# Shaping a minibinder for a putative phage metallopeptidase

The starting design was a 74-residue minibinder with four helices, modelled against a putative phage metallopeptidase domain-containing protein from the Patescibacteria group. All structures and binding effects described here were computed, and none was measured.

Target sequence: MQKYIKNHKRGRGIVWEVAPDVKKRLSHLVTSLDISWVKPTRVFCLRSFNAKTHAIARIWGLGKIWQGVLQVEAAYIVEVISEKYDKLPEVEKDKVILHEITHIPRNFSGALAPHIRRGPRNFHRKLEVLVAQYFRSLK

Starting binder sequence: MTDEELDELLDKLVPPDRKEEVKKAIKTAQALLIEHAKNSGHPLTEEEADANALVGIIATAKAHGFDIDDLANQ

Co-folded model of the target and the binder:
Amino acid sequence: MQKYIKNHKRGRGIVWEVAPDVKKRLSHLVTSLDISWVKPTRVFCLRSFNAKTHAIARIWGLGKIWQGVLQVEAAYIVEVISEKYDKLPEVEKDKVILHEITHIPRNFSGALAPHIRRGPRNFHRKLEVLVAQYFRSLK
Amino acid sequence: MTDEELDELLDKLVPPDRKEEVKKAIKTAQALLIEHAKNSGHPLTEEEADANALVGIIATAKAHGFDIDDLANQ
């Protein structure tokens, strides 16, 4: 039984549950790769069922309206889509989670970084280096 | 997200003396986000509205000492 969110009586609506496996993976990746601008305690990890998306995972930010009204700091949710994520090999799960982490801007504002267009000093290059470095360290 | 589902989450995640204040704030923030998205030509889907409310509830619970990461480790 999901601890936090239930939507069984609404037919096939989305259902969310806490994903401690994703949290452990994200925390490990952030630490191992020294992704210093990401605050793991402010990134919450959930698993969803029946999501209407082709994505394997998504990220949500706590926007400034929420931060102001609720008087809380910036935060993020990393969501994995159970039907697509859970069956992946461990290496692919790492790649998925690292990709979502790359949407978290350096100022950790609660906004999401847009896809970075082509450029040598951009985020794409940093991600490629981090990913390669991580998978070499697994050996 | 229904009012019943919201009440269940708040009961688990927010101190009882803050529940109605937090619930009202969540409803206010949802309404503002929905209106803003509609006016910008990008209406929120139900999933997007629910995800935003969920982030808000979880962040508020942590600010009050109720960390979902601690619950997941039990």

The binder's third helix lay across the target's strands, where its Ala51, Leu54, Val55 and Ile58 met a nonpolar surface that included target Trp16, Phe44, Trp60 and Ile77. Near the start of that helix, Glu47 formed a salt bridge with target Arg58. Helix 2 covered a helical patch made of target Ile65, Trp66 and Val69. Helix 4 reached target Pro20, Lys23 and Phe44, while helix 1 touched target Ile5.

## The flanking helices

The mutation D69M, in binder helix 4, was predicted to stabilize the complex. Asp69 had formed a salt bridge with target Lys23. Methionine gave up that charge pair but still lay against Lys23, and it also reached target Val18, Phe44 and Cys45. The added nonpolar contact probably outweighed the losses, which included a hydrogen bond from binder Lys62 to the backbone of target Thr41. This mutant became the incumbent, the best design so far and the basis for further mutations.

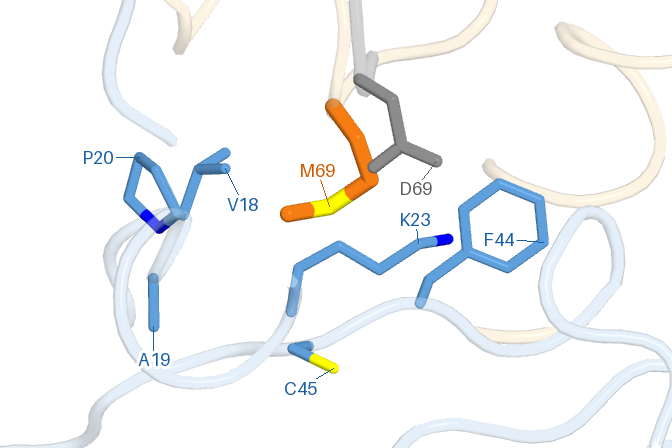
D69M is shown with target Val18, Lys23, Phe44 and Cys45, with the old side chain in gray, the new one in orange and target residues in blue. Dashes in these pictures mark polar contacts in a single prediction; the text counts only contacts that most of the models share.

In helix 2, T28A was expected to reduce affinity. Thr28 had rested against target Val69, whereas the shorter alanine made no lasting contact with the target. Binder Ile26 also left target Trp66, and Glu47 lost its hydrogen bond to the backbone of target Lys52. Threonine was retained.

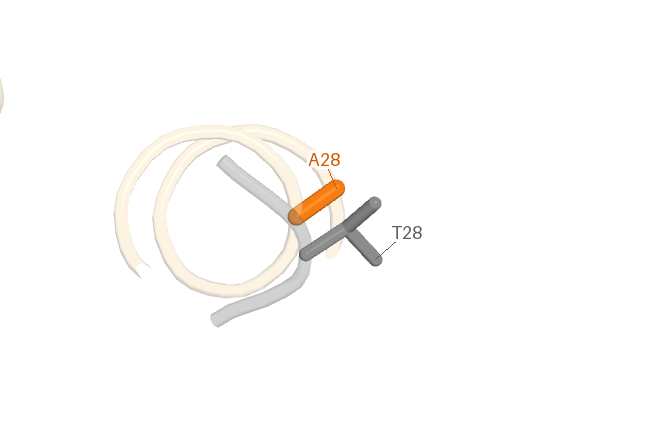
T28A is shown with the old binder laid onto the new pose and no target residue near enough to draw.

## Along the central helix

The calculation strongly disfavored D50N, in helix 3. Asp50 had no persistent target contact, yet its neutral counterpart left the binder without a reliably predicted placement. The contacts did not explain so large an effect, and the mutant was set aside.

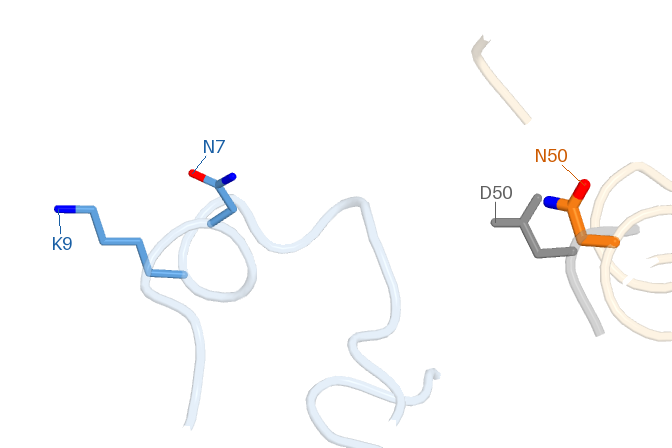
D50N is shown near target Asn7 and Lys9.

One turn earlier, E46Y was expected to hurt binding. Neither glutamate nor tyrosine engaged the target steadily, so the aromatic ring added no packing. Binder Leu9 lost touch with target Ile5, and Glu47 no longer lay against target Lys52, suggesting an indirect cost. Glu46 stayed.

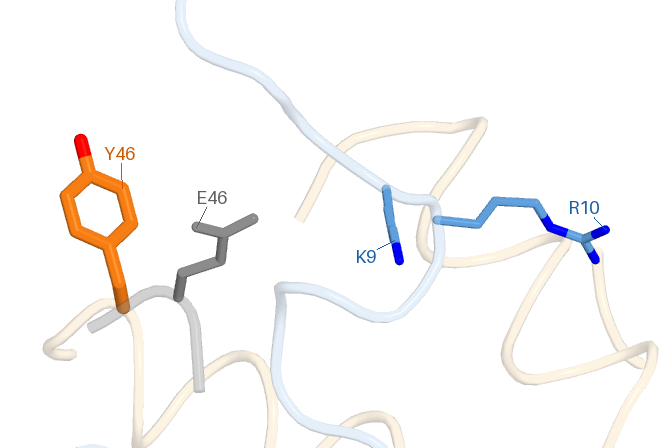
E46Y is shown beside target Lys9 and Arg10.

The T60S mutant, altered toward the far end of helix 3, was predicted to bind more weakly and was dropped. Both side chains only grazed target Leu70 and Val72, although binder Leu9 again lost target Ile5. The local contacts offered no clear reason for the decline.

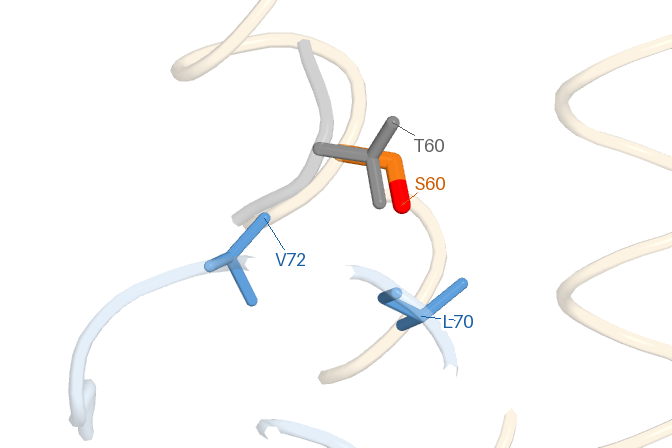
T60S is shown with target Leu70 and Val72.

## The edges of the strand surface

Back in helix 4, M69T was predicted to destabilize the complex severely. Met69 had spanned target Val18, Lys23, Phe44 and Cys45, but with threonine the binder could not be placed with confidence. A short, branched side chain probably supplied neither the reach of methionine nor the charge pairing of aspartate. The incumbent kept Met69.

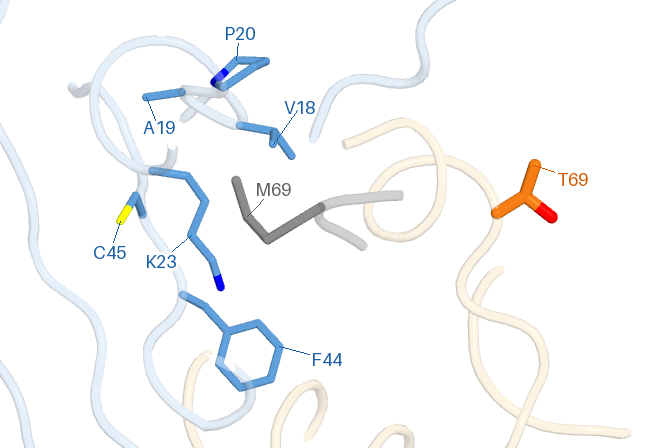
M69T is laid onto the earlier design's pose, beside target Val18, Lys23, Phe44 and Cys45.

E47V, in helix 3, was expected to reduce affinity sharply. Glu47 had contacted target Ile14, Ala51 and Lys52, hydrogen-bonded to the Lys52 backbone and paired with Arg58. A valine side chain can make neither polar interaction, which may explain why the mutant had no dependable binding arrangement. It was discarded.

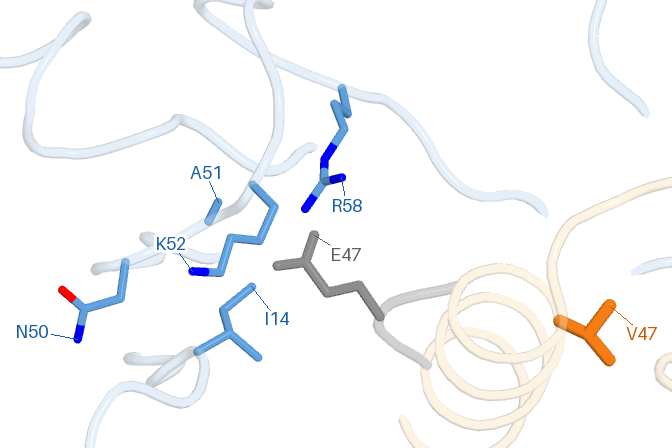
E47V is laid onto the earlier design's pose, among target Ile14, Ala51, Lys52 and Arg58.

## Beside target Trp66

The helix 3 mutation A53M was favored by the calculation. Methionine, like alanine before it, only brushed target Trp66. Elsewhere, binder Val55 gained contact with target Trp60, while Leu54 lost target Leu46 and Ala72 lost target Val18. The helix may have settled differently, but the contacts gave no firm explanation. The mutant, carrying D69M and A53M, became the incumbent.

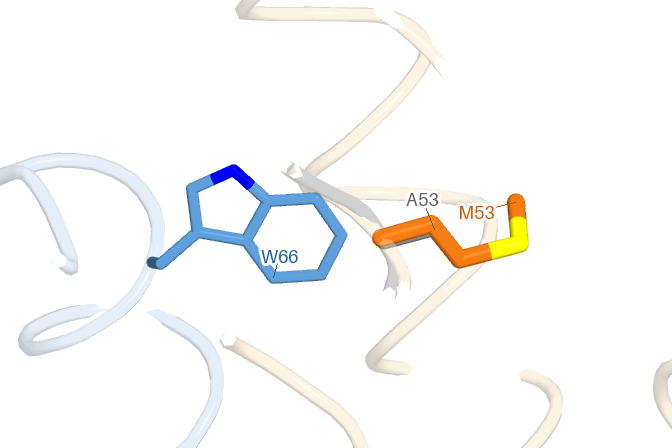
A53M is shown next to target Trp66.

With A29L in helix 2, the design was predicted to bind more weakly. Leucine touched target Trp66 and Val69 just as alanine had, while binder Leu32 lost contact with target Ile65. The extra bulk may have propped the helix away from the patch, and Ala29 was kept.

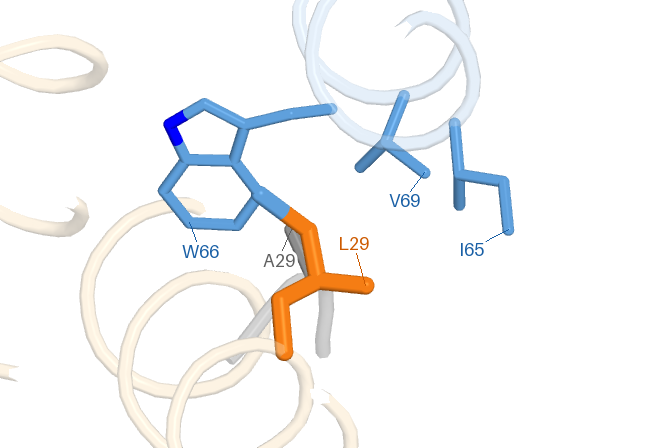
A29L is shown against target Ile65, Trp66 and Val69.

## Around target Phe44

I68L, in helix 4, was expected to hurt binding greatly. In the incumbent, Ile68 lay against target Phe44, but the leucine mutant yielded no trustworthy model of the complex. Because these side chains are isomers that differ in branching, shape probably mattered here beyond hydrophobicity alone. Isoleucine remained.

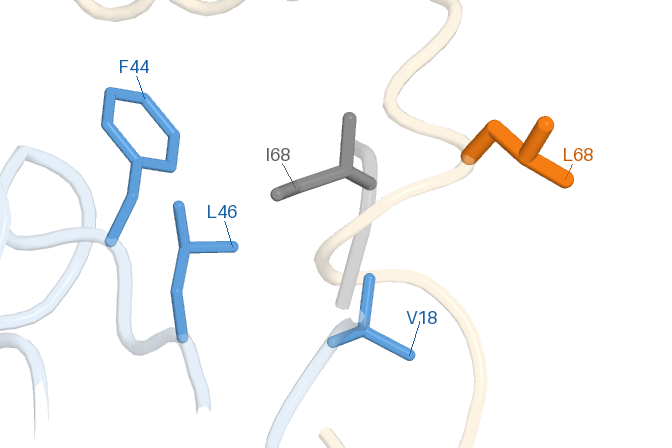
I68L is shown with target Val18, Phe44 and Leu46.

I58A, in helix 3, was expected to enhance affinity greatly. Ile58 had contacted target Phe44 and Ile77, and alanine kept only Phe44. However, binder Leu54 regained target Leu46, Val55 reached target Ala75, and His36 met target Ile65. A plausible reading is that isoleucine had held the surfaces apart, so that trimming it improved the fit elsewhere. I58A joined D69M and A53M in the incumbent.

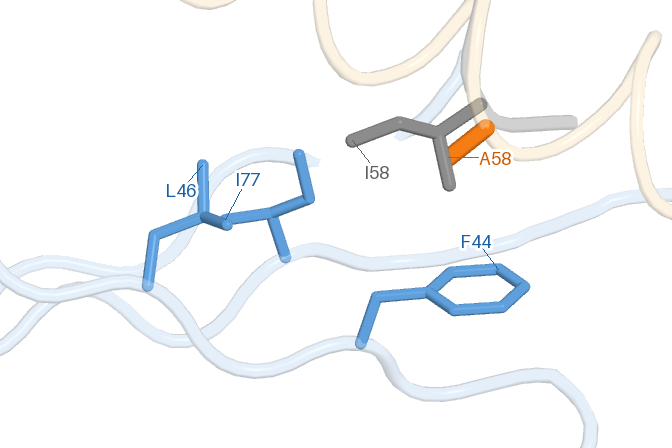
I58A is shown with target Phe44, Leu46 and Ile77.

Restoring aspartate in helix 4 through M69D was predicted to destabilize the complex. The salt bridge to target Lys23 returned, but methionine's contacts with target Ala19, Phe44 and Cys45 disappeared. This supported the inference that broad nonpolar packing was worth more here than the charge pair, and Met69 was carried forward.

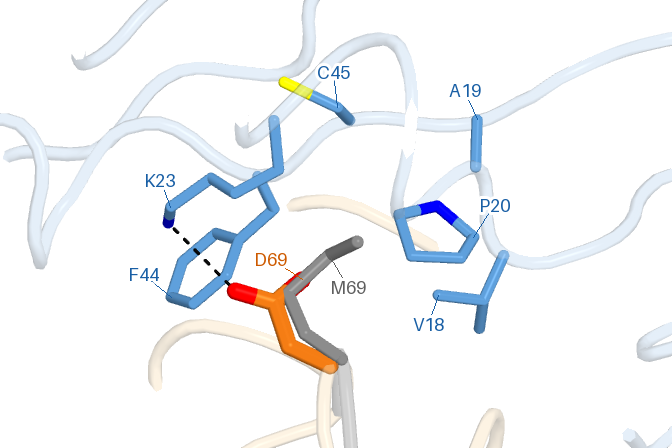
M69D is shown among target Ala19, Lys23, Phe44 and Cys45.

## Near the target's N-terminal segment

The helix 3 mutant D50I was predicted to bind far more weakly. In this incumbent, Asp50 lightly touched target Ile14 and Trp16. Isoleucine found no stable partner, and the binder shifted, losing the packing of Thr28 against target Val69 and of Glu47 against target Ala51 and Lys52. Since asparagine had also fared poorly, the carboxylate may have helped to orient the binder. Asp50 was kept.

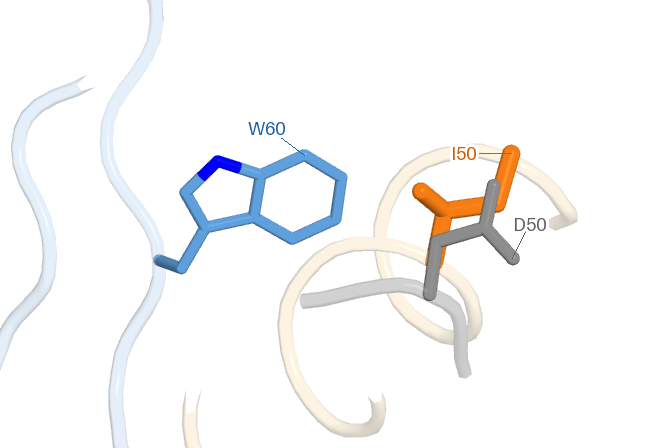
D50I is shown near target Trp60, with the old binder laid onto the new pose.

In helix 1, L9V was strongly disfavored by the calculation. Leu9 had skimmed target Tyr4 and Ile5, whereas valine held no contact. Helix 2 also rearranged, with Gln30 leaving target Trp66 and Leu32 trading target Ile65 for Val69. Leucine, which was retained, may therefore have supported the binder's overall seating more than its faint contacts suggested.

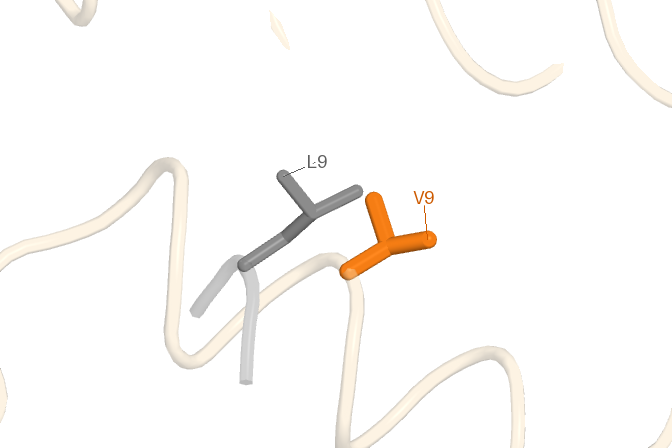
L9V is shown with the old binder laid onto the new pose and no target residue within drawing range.

## Around target Trp60

V55I, in the middle of helix 3, was expected to reduce affinity substantially. Val55 had fitted among target Trp60, Leu62, Ala75 and Ile77. Isoleucine exchanged the Ala75 contact for one with Gly61, and binder Met53 lost target Trp66. The site was probably too snug for an added methylene group, and valine stayed.

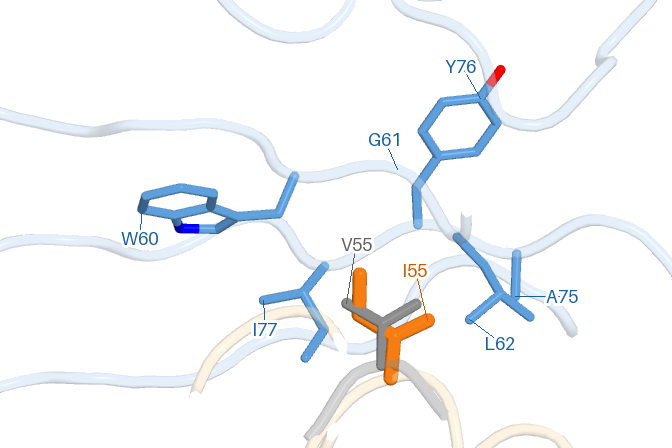
V55I is shown among target Trp60, Gly61, Leu62, Ala75 and Ile77.

Earlier in that helix, E47P was predicted to destabilize the complex greatly. Proline made only glancing contact with target Trp60, forfeiting glutamate's salt bridge to target Arg58 and its hydrogen bond to Lys52. A new hydrogen bond from binder Lys12 to the backbone of target Trp16 did not compensate. As with valine, the lost polar interactions were a likely cause, and proline may also have disturbed the helix. The incumbent stood.

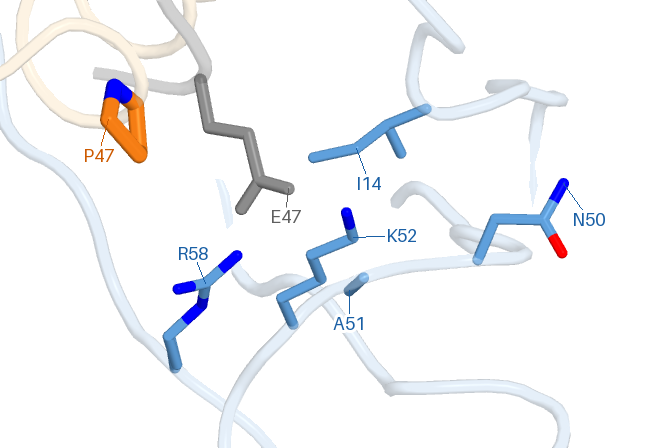
E47P is shown with target Ile14, Ala51, Lys52 and Arg58.

## Between target Trp66 and Leu70

Together, G56S in helix 3 and L71F in helix 4 were expected to hurt binding severely. Gly56 had sat at the fringe of target Leu62, Trp66 and Leu70, and serine now pressed on Trp66, which lost its contacts with binder Ile26 and Gln30. Phenylalanine at 71 gave up leucine's light contacts with target Tyr4, Ile5 and Val18. The cost could not be assigned to either mutation alone, and neither was kept.

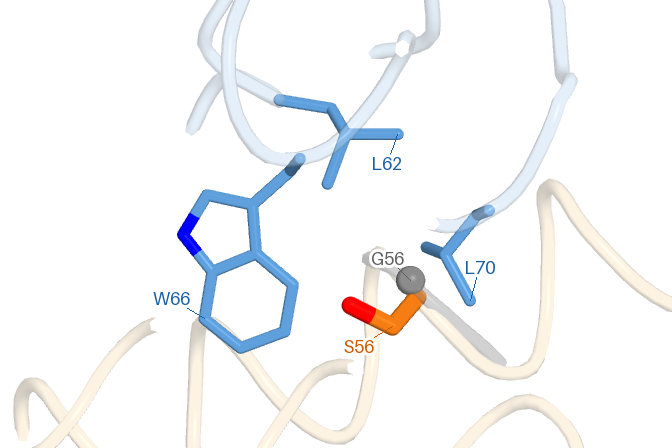
G56S is shown with target Leu62, Trp66 and Leu70.

The calculation strongly disfavored the pairing of Q30L in helix 2 with G56N. Leucine preserved glutamine's contact with target Trp66, while Asn56 lay against target Trp66 and Leu70. Binder Ile26 and Met53 lost Trp66, and Thr28 lost target Val69. Crowding at position 56 would fit both this mutant and the serine one, although each carried a second mutation. The pair was rejected.

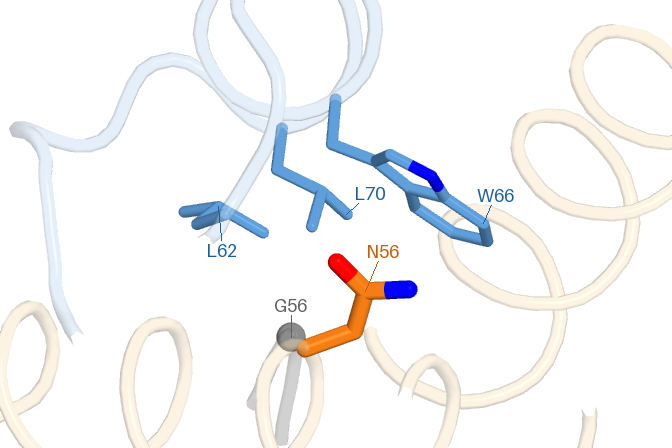
G56N is shown with target Leu62, Trp66 and Leu70.

The mutant combining I26L and L33S, both in helix 2, was predicted to bind more tightly. Position 26 moved its contact from target Trp66 to Leu70. Ser33 still touched Trp66, as leucine had, and added a hydrogen bond to it. A small hydroxyl side chain can suit tryptophan, whose largely nonpolar ring carries an NH donor, but either mutation could have supplied the gain. Both entered the incumbent.

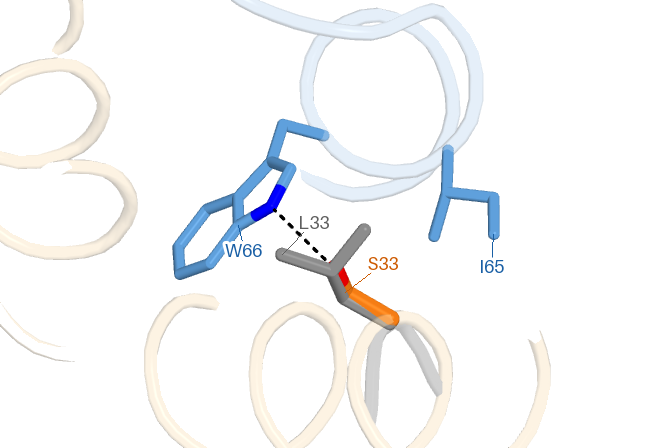
L33S is shown beside target Ile65 and Trp66.

## The whole interface

The best design overall carried I26L, L33S, A53M, I58A and D69M. It was predicted to bind far more tightly than the starting design, and its interface was modelled with confidence.

Final binder sequence: MTDEELDELLDKLVPPDRKEEVKKALKTAQALSIEHAKNSGHPLTEEEADANMLVGIAATAKAHGFDIMDLANQ

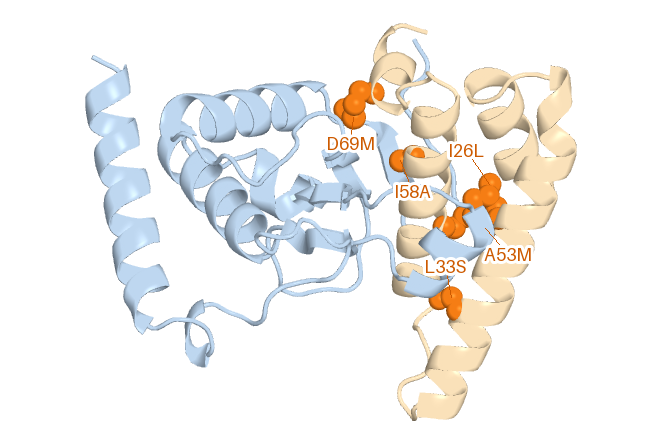
The final complex is shown with the target in pale blue, the binder in pale orange and the side chains that differ from the start as orange spheres.

The predictions favored a binder whose third helix fitted closely against the target's strands. That fit used Glu47 to engage target Arg58 and the Lys52 backbone, Leu54 and a compact Val55 to cover the nonpolar surface, and a small alanine at 58 opposite target Phe44. In helix 4, they favored isoleucine at 68 and a long, flexible methionine at 69, reaching from target Lys23 to Phe44 and Cys45. Around target Trp66, the preferred binder had Thr28, a small Ala29 and Met53, with Leu26 and Ser33 supported only as a pair.

The calculations argued against extra bulk at binder positions 29, 55 and 58, and less certainly at Gly56. They also disfavored removing the carboxylates of Glu47 and Asp50, or replacing Leu9, Glu46 and Thr60 with the residues tried. Against this target, a binder position with little direct contact was not necessarily free to change.